A binder at this site on the DUF1653 domain-containing protein from Candidatus Nucleicultrix amoebiphila had to suit a chemically mixed surface. Exposed backbone called for hydrogen-bond partners and aliphatic side chains for nonpolar cover, with acidic and basic groups close by. All structures and binding effects described here were computed, not measured, and may be mistaken.

Target sequence: MTVSDPEVGSIYYHYRDIKGEKPYIVRCIALREENEEPTVIYEAQYGDRLTWDRRLNDWHAVIELDGQIISRFRKA

Starting nanobody (VHH) sequence: DVQLQESGGGLVQAGGSLRLSCAASGSTGSFYWVGWWRQAPGKEREFVARILGGGRTDLADSVKGRFTISIDSAENTLALQMNRLKPEDTAVYYCFADSVGNYWGQGTQVTVSS

Modelled complex:
Amino acid sequence: MTVSDPEVGSIYYHYRDIKGEKPYIVRCIALREENEEPTVIYEAQYGDRLTWDRRLNDWHAVIELDGQIISRFRKA
Amino acid sequence: DVQLQESGGGLVQAGGSLRLSCAASGSTGSFYWVGWWRQAPGKEREFVARILGGGRTDLADSVKGRFTISIDSAENTLALQMNRLKPEDTAVYYCFADSVGNYWGQGTQVTVSS
Repeated sequence: MTVSDPEVGSIYYHYRDIKGEKPYIVRCIALREENEEPTVIYEAQYGDRLTWDRRLNDWHAVIELDGQIISRFRKA
Repeated sequence: DVQLQESGGGLVQAGGSLRLSCAASGSTGSFYWVGWWRQAPGKEREFVARILGGGRTDLADSVKGRFTISIDSAENTLALQMNRLKPEDTAVYYCFADSVGNYWGQGTQVTVSS
């Protein structure tokens, strides 16, 4: 069993983006200075190309949708 | 086409311990995380514990200090050590892996008698 962080440089889609119209690129995994909590830094490849942060636990949140459990983000 | 198989469930008295194991087979790449969910009769599935990249762990508040999750590198299995078990821990325990797709084991029954 091998477990790894989101891949830097790879494209991901939010679970609500069924058609894959709003791609995000993971730019890095950063640590919060105050507590070393890992944070995913990702950049929209649409619109104003905003850069976002999200805690790693929240990035990997699991969503119940139509009786299925799916991931908040899926890799392209 | 990953297949997950749980083992180690059973009947135990309150205050006792059990160790659950989960083996993965089939075409396996890297997972985003692996972990355990449980479901008691008449209740919705409940998150129990998971391992993320870098060996990071995340446990539900209801099991913190009692349960420990680990990967046994020698056996290549996910393990859940459950200590100081309570009747409210009674449930079917499911191994879960998050990757490109989501994979579920068939479940193993844990019954804690008072």

Residues were numbered sequentially along each chain, without an antibody scheme. Every mutation was in the binder, and the residues named as contact partners were the target's.

The first step changed phenylalanine 31 to tryptophan, valine 34 to alanine, leucine 52 to tryptophan and glycine 53 to glutamate. In CDR1, Phe31 had paired backbones with Thr2 and Ser4, and Val34 lay against Val3. In CDR2, Leu52 met Asn57 and His60, while Gly53 grazed Val3 to Asp5. The prediction was much reduced binding. No reliable complex emerged, leaving the cause unresolved.

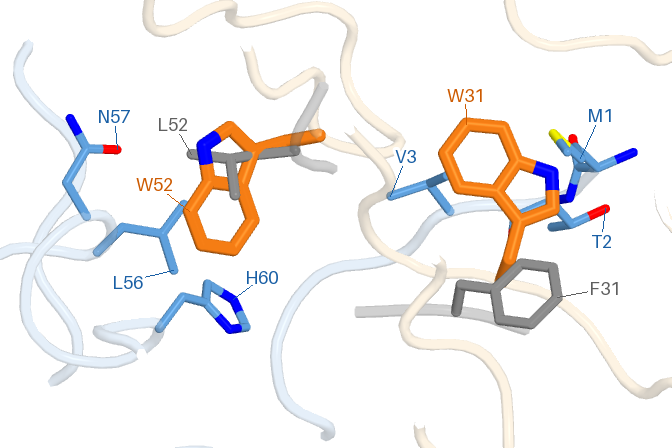
Leucine 52 and phenylalanine 31 to tryptophan, overlaid on the earlier pose near target Val3 and His60, with old side chains gray, new ones orange and target residues blue. In every panel, a dashed line is a polar contact in that particular model; the discussion ignores those that don't recur across predictions.

The starting design next received tyrosine 32 to proline, tryptophan 33 to asparagine, leucine 52 to methionine and asparagine 102 to serine. The first three residues had all touched His60, and Asn102 in CDR3 hydrogen-bonded to the Ile69 backbone. With these mutations, modelled binding weakened sharply. The placement was uncertain, perhaps because two aromatic rings had gone at once.

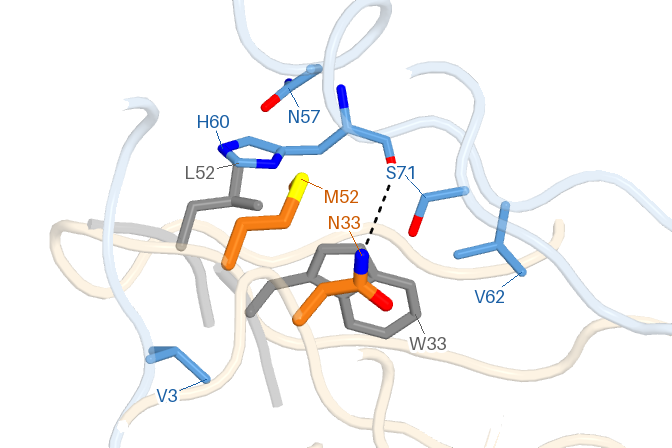
Tryptophan 33 to asparagine and leucine 52 to methionine, near target Asn57, His60 and Val62.

Serine 30 to alanine and tryptophan 33 to phenylalanine followed. Ser30 had hydrogen-bonded to Ser4, while Trp33 covered His60 and Val62 and bonded to the His60 backbone. The result was probably a better binder, and it became the best design so far. Ala30 made little contact, but Phe33 retained both packing partners and added Ser71, and binder Tyr32 reached Asp5 and Pro6. Improved packing may have outweighed the lost hydrogen bonds.

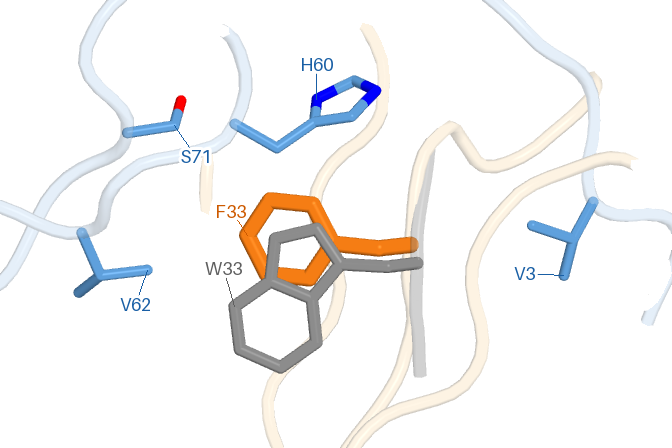
Tryptophan 33 to phenylalanine, near target His60, Val62 and Ser71.

The fourth step combined tyrosine 32 to threonine, leucine 52 to glycine, valine 100 to glycine and asparagine 102 to serine. Besides Tyr32's new contacts, Leu52 had touched His60, Val100 skimmed Lys75, and Asn102 now bonded to Ser71. The calculation indicated greatly reduced binding. Thr32 lay against His60, but the other replacements scarcely reached the target, suggesting that too much side chain had been removed.

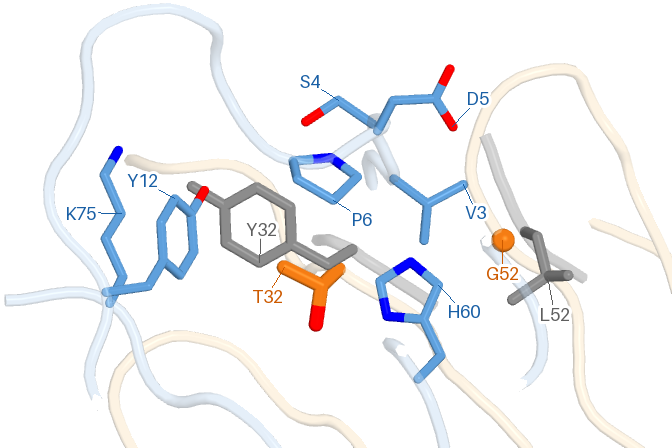
Tyrosine 32 to threonine and leucine 52 to glycine, near target Asp5, Pro6 and His60.

Leucine 52 to isoleucine was then paired with glycine 54 to serine. Leu52 had rested on His60, and Gly54 only brushed Val3 and Asp5. Predicted binding fell steeply. Without a dependable structure, contacts offered no explanation.

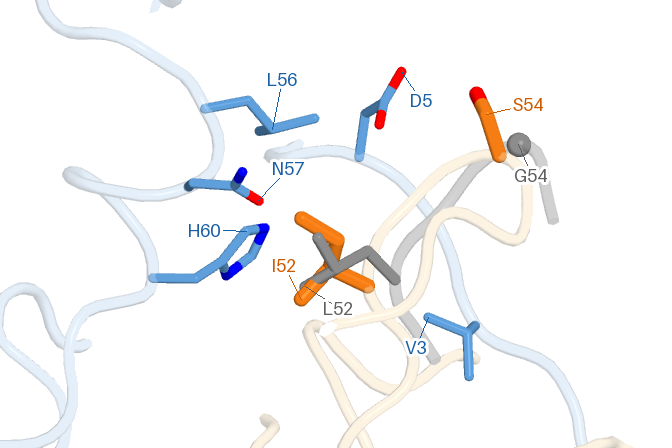
Leucine 52 to isoleucine and glycine 54 to serine, near target Val3, Asp5 and His60.

Phenylalanine 33 to leucine came with arginine 56 to glutamate. Phe33 had covered His60, Val62 and Ser71, while Arg56 formed a salt bridge with Asp5 and touched Pro38 and Leu56. This was likely a far worse binder. The model could not settle on an arrangement, possibly because leucine lacked the ring's flat surface.

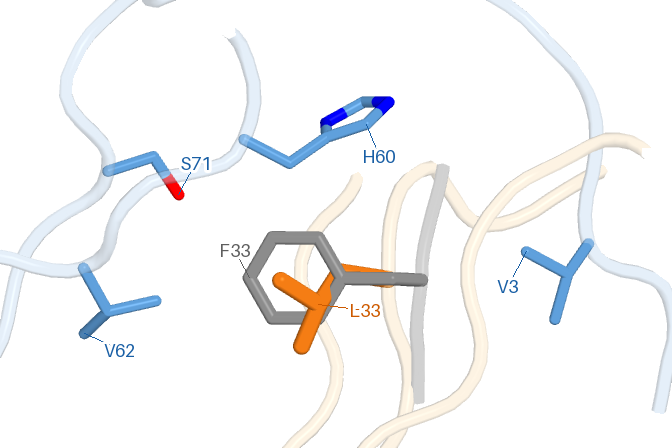
Phenylalanine 33 to leucine, near target His60, Val62 and Ser71.

The seventh step introduced phenylalanine 31 to leucine, glycine 54 to serine, arginine 56 to glutamate and aspartate 98 to asparagine. Phe31 had lain on Met1 and paired with Thr2 and Ser4, Gly54 was marginal, Arg56 bridged to Asp5, and Asp98 bonded to Ser71. Binding was predicted to be enhanced, and all four were kept.

Leu31 retained the Thr2 backbone bond and packed against Thr2 and Val3. Ser54 and Glu56 met Pro38, although Glu56 neared the like-charged Glu37, and Asn98 made little contact. Binder Tyr32 now reached Ser71, Arg74 and the Lys75 backbone, while binder Glu44 no longer sat near Glu64. These shifts may have offset the lost salt bridge, but no mutation could be credited alone.

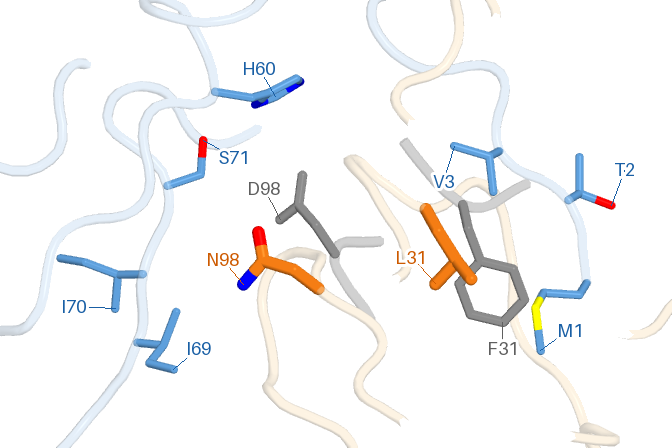
Phenylalanine 31 to leucine and aspartate 98 to asparagine, near target Thr2, Val3 and Ser71.

Leucine 31 to phenylalanine and tyrosine 32 to proline came next. Leu31 had lain along Thr2 and Val3, and Tyr32 spanned His60, Ser71, Arg74 and Lys75. With this pair, computed binding weakened markedly. No trustworthy complex was obtained. Phenylalanine had been accommodated earlier, so proline, lacking both an aromatic ring and a backbone NH, was the likelier cause.

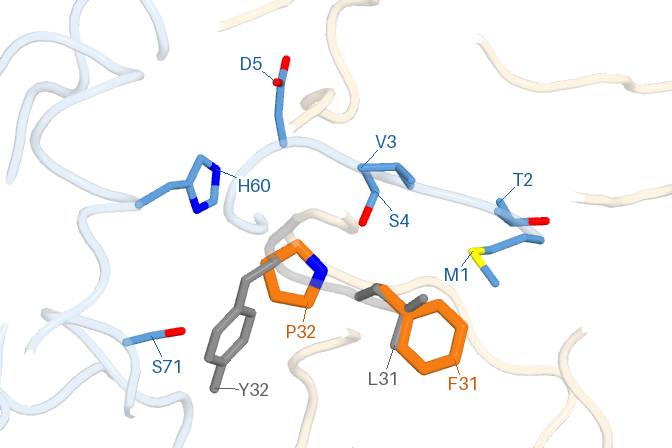
Tyrosine 32 to proline and leucine 31 to phenylalanine, near target Thr2, His60 and Ser71.

The same residues, with the same contacts, were changed by leucine 31 to alanine and tyrosine 32 to lysine. The variant was probably a much poorer binder. Ala31 paired with the Thr2 and Ser4 backbone but lost its packing. Lys32 kept only His60 and Ser71, and its positive charge may have suited Arg74 and Lys75 poorly.

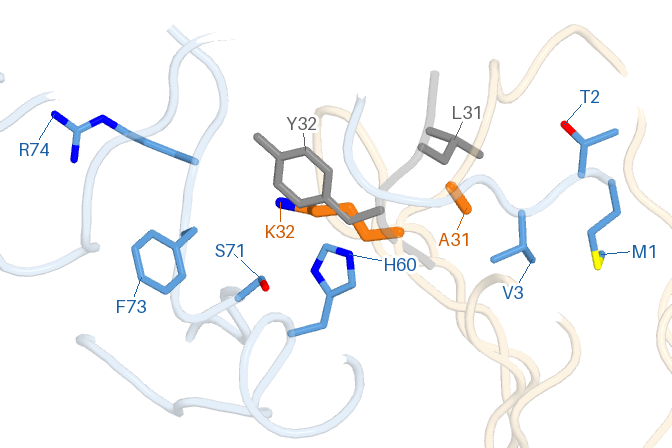
Tyrosine 32 to lysine and leucine 31 to alanine, near target Val3, His60 and Arg74.

The tenth step made leucine 52 to isoleucine and valine 100 to asparagine. Leu52 by then rested on the target's Leu56, and Val100 only skimmed Lys75. The prediction was enhanced binding, and both were carried forward. Ile52 met Asn57, and Asn100 hydrogen-bonded to the Lys75 backbone, a plausible source of the gain. Isoleucine 52 and serine 54, unfavorable together earlier, now coexisted, suggesting that context mattered.

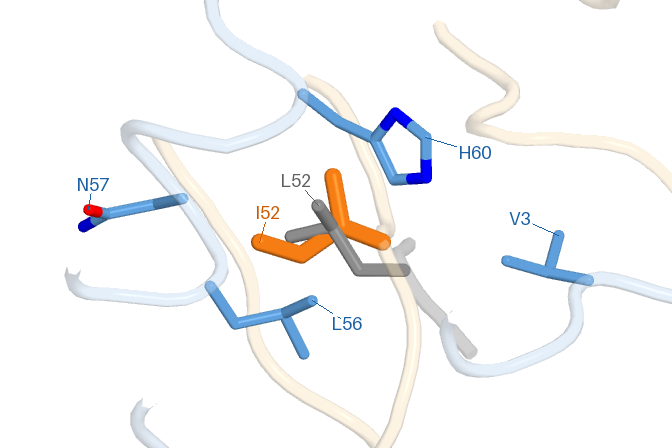
Leucine 52 to isoleucine, near target Leu56, Asn57 and His60.

Tyrosine 32 to asparagine was combined with phenylalanine 33 to isoleucine. Tyr32 had stretched from His60 to Lys75, and Phe33 covered Val62. Modelled binding dropped substantially. The binder could not be placed reliably, consistent with a need for at least one of the rings.

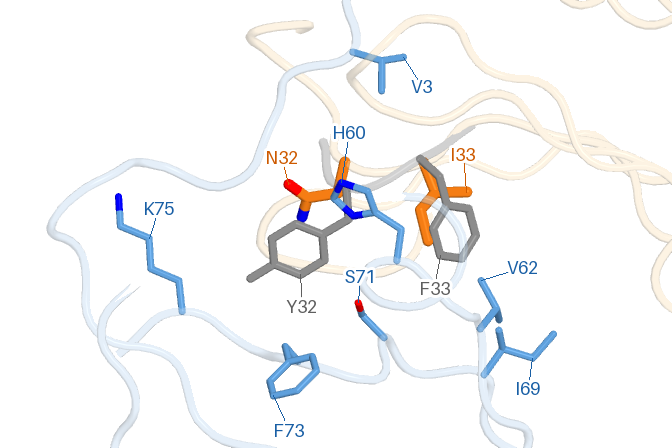
Tyrosine 32 to asparagine and phenylalanine 33 to isoleucine, near target His60, Val62 and Lys75.

Tyrosine 32 to leucine and phenylalanine 96 to tyrosine altered that same Tyr32 span and a CDR3 contact with Ile69. This was probably a far worse binder. Its orientation was uncertain, and either the shorter leucine or a hydroxyl beside nonpolar Ile69 could have been responsible.

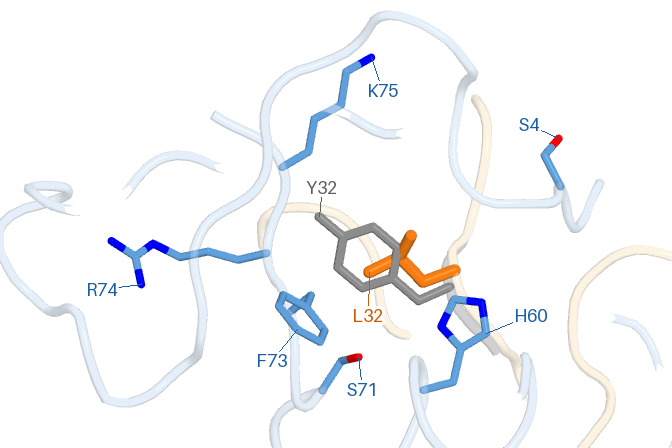
Tyrosine 32 to leucine, near target His60, Ser71, Arg74 and Lys75.

Glycine 101 to phenylalanine changed a CDR3 residue with no persistent target contact. The calculation indicated enhanced binding, and the mutation was retained. Phe101 also had no lasting partner, and binder Leu78 lost Met1, so contacts did not explain the gain. Replacing glycine may have restrained the loop.

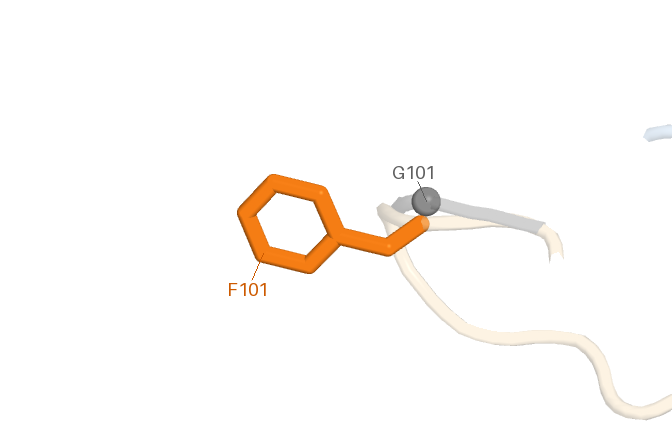
Glycine 101 to phenylalanine, with no target residue close enough to be drawn.

The next step made arginine 50 to isoleucine and serine 54 to histidine. Arg50 had bonded to the Asn57 and His60 backbone and touched Val62, while Ser54 now bonded to Asp5 beside Pro38. With these mutations, predicted binding weakened greatly. His54 preserved serine's contacts and added Leu56, but Ile50 kept only Val62. The loss of arginine's hydrogen bonds at the target helix was the likelier cause.

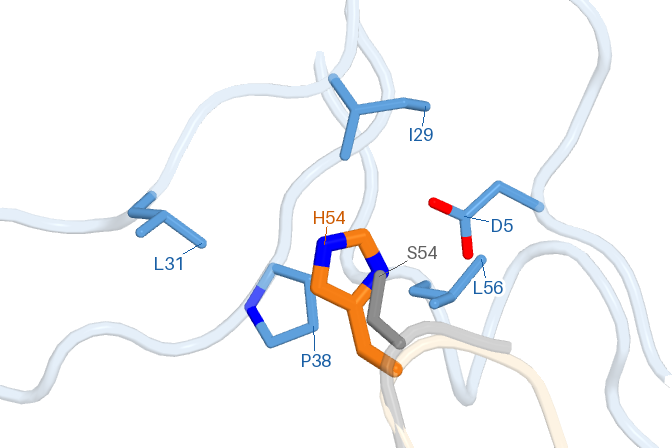
Serine 54 to histidine, near target Asp5, Pro38 and Leu56.

Tyrosine 32 to leucine was then paired with serine 54 to arginine, replacing the residues that bonded to Lys75 and Asp5, respectively. The outcome was likely a much weaker binder. Arg54 formed a salt bridge with Asp5, but Leu32 touched only His60, and binder Asn100 lost its Lys75 bond. The new charge pair apparently could not compensate.

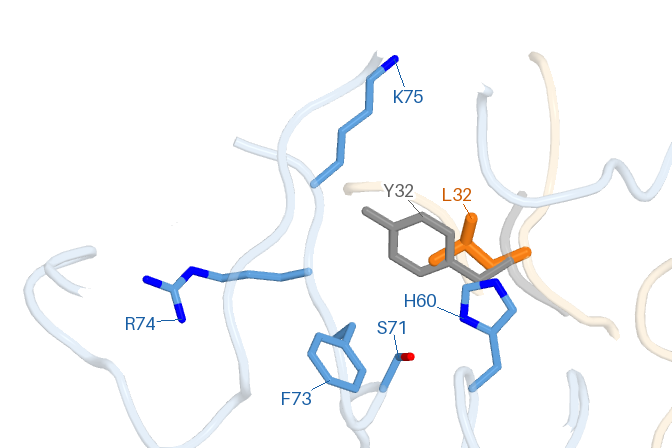
Tyrosine 32 to leucine, near target His60, Arg74 and Lys75.

Isoleucine 52 to phenylalanine alone altered the contact with Asn57. The prediction was strongly reduced binding. Phe52 reached Leu56, Asn57 and His60, yet binder Phe33 shifted from Val62 to His60 and binder Ser54 lost a bond to Asp5. The larger ring seemed to gain contact by displacing its neighbors.

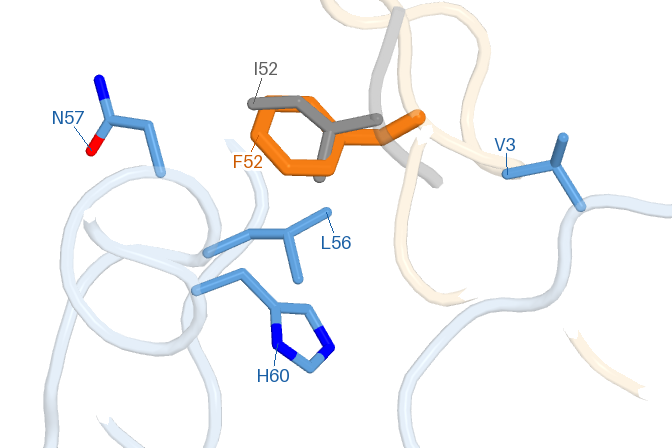
Isoleucine 52 to phenylalanine, near target Leu56, Asn57 and His60.

Arginine 50 to phenylalanine and serine 54 to lysine replaced the residues bonding to the helix backbone and to Asp5. Computed binding declined sharply. No credible complex resulted, though phenylalanine, like isoleucine, could not have supplied arginine's side-chain hydrogen bonds.

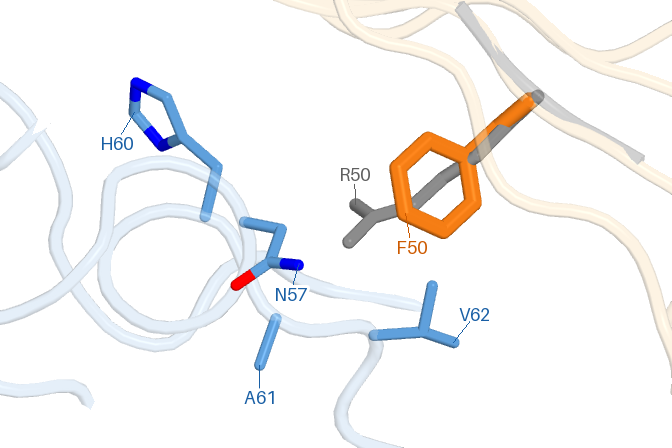
Arginine 50 to phenylalanine, overlaid on the earlier pose near target Asn57, His60 and Val62.

The best design overall came from the thirteenth step and carried Ala30, Leu31, Phe33, Ile52, Ser54, Glu56, Asn98, Asn100 and Phe101. It was predicted to bind far better than the starting design, with a confidently modelled interface.

Final sequence: DVQLQESGGGLVQAGGSLRLSCAASGSTGALYFVGWWRQAPGKEREFVARIIGSGETDLADSVKGRFTISIDSAENTLALQMNRLKPEDTAVYYCFANSNFNYWGQGTQVTVSS

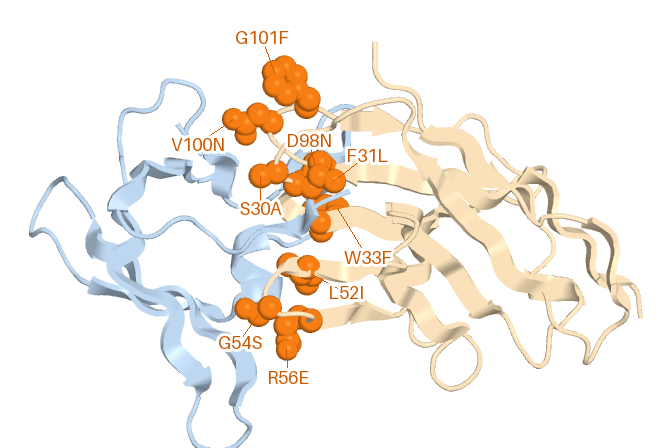
The whole final complex, with the target pale blue, the binder pale orange and side chains differing from the start as orange spheres.

The predictions favored backbone pairing with the target's Thr2 and Ser4 through binder Leu31, with Leu31 and Val34 covering Val3. They favored tyrosine at 32, reaching from His60 to Lys75, and phenylalanine at 33 against Val62. Framework Trp37 and Trp104, with Phe96, supplied aromatic cover for Ile69. Polar side chains were favored opposite exposed backbone: Arg50 for Asn57 and His60, Asn100 for Lys75, and Asn102 for Ile69. A small hydrogen-bonding serine at 54 suited Asp5, and phenylalanine was preferred to glycine at 101.

The changes to avoid, on these predictions, were an aromatic ring or glycine at 52, loss of the rings at 32 and 33, nonpolar replacements for Arg50, and larger residues at 54. Apart from phenylalanine 52, these were tested only in combination, so each remained an inference.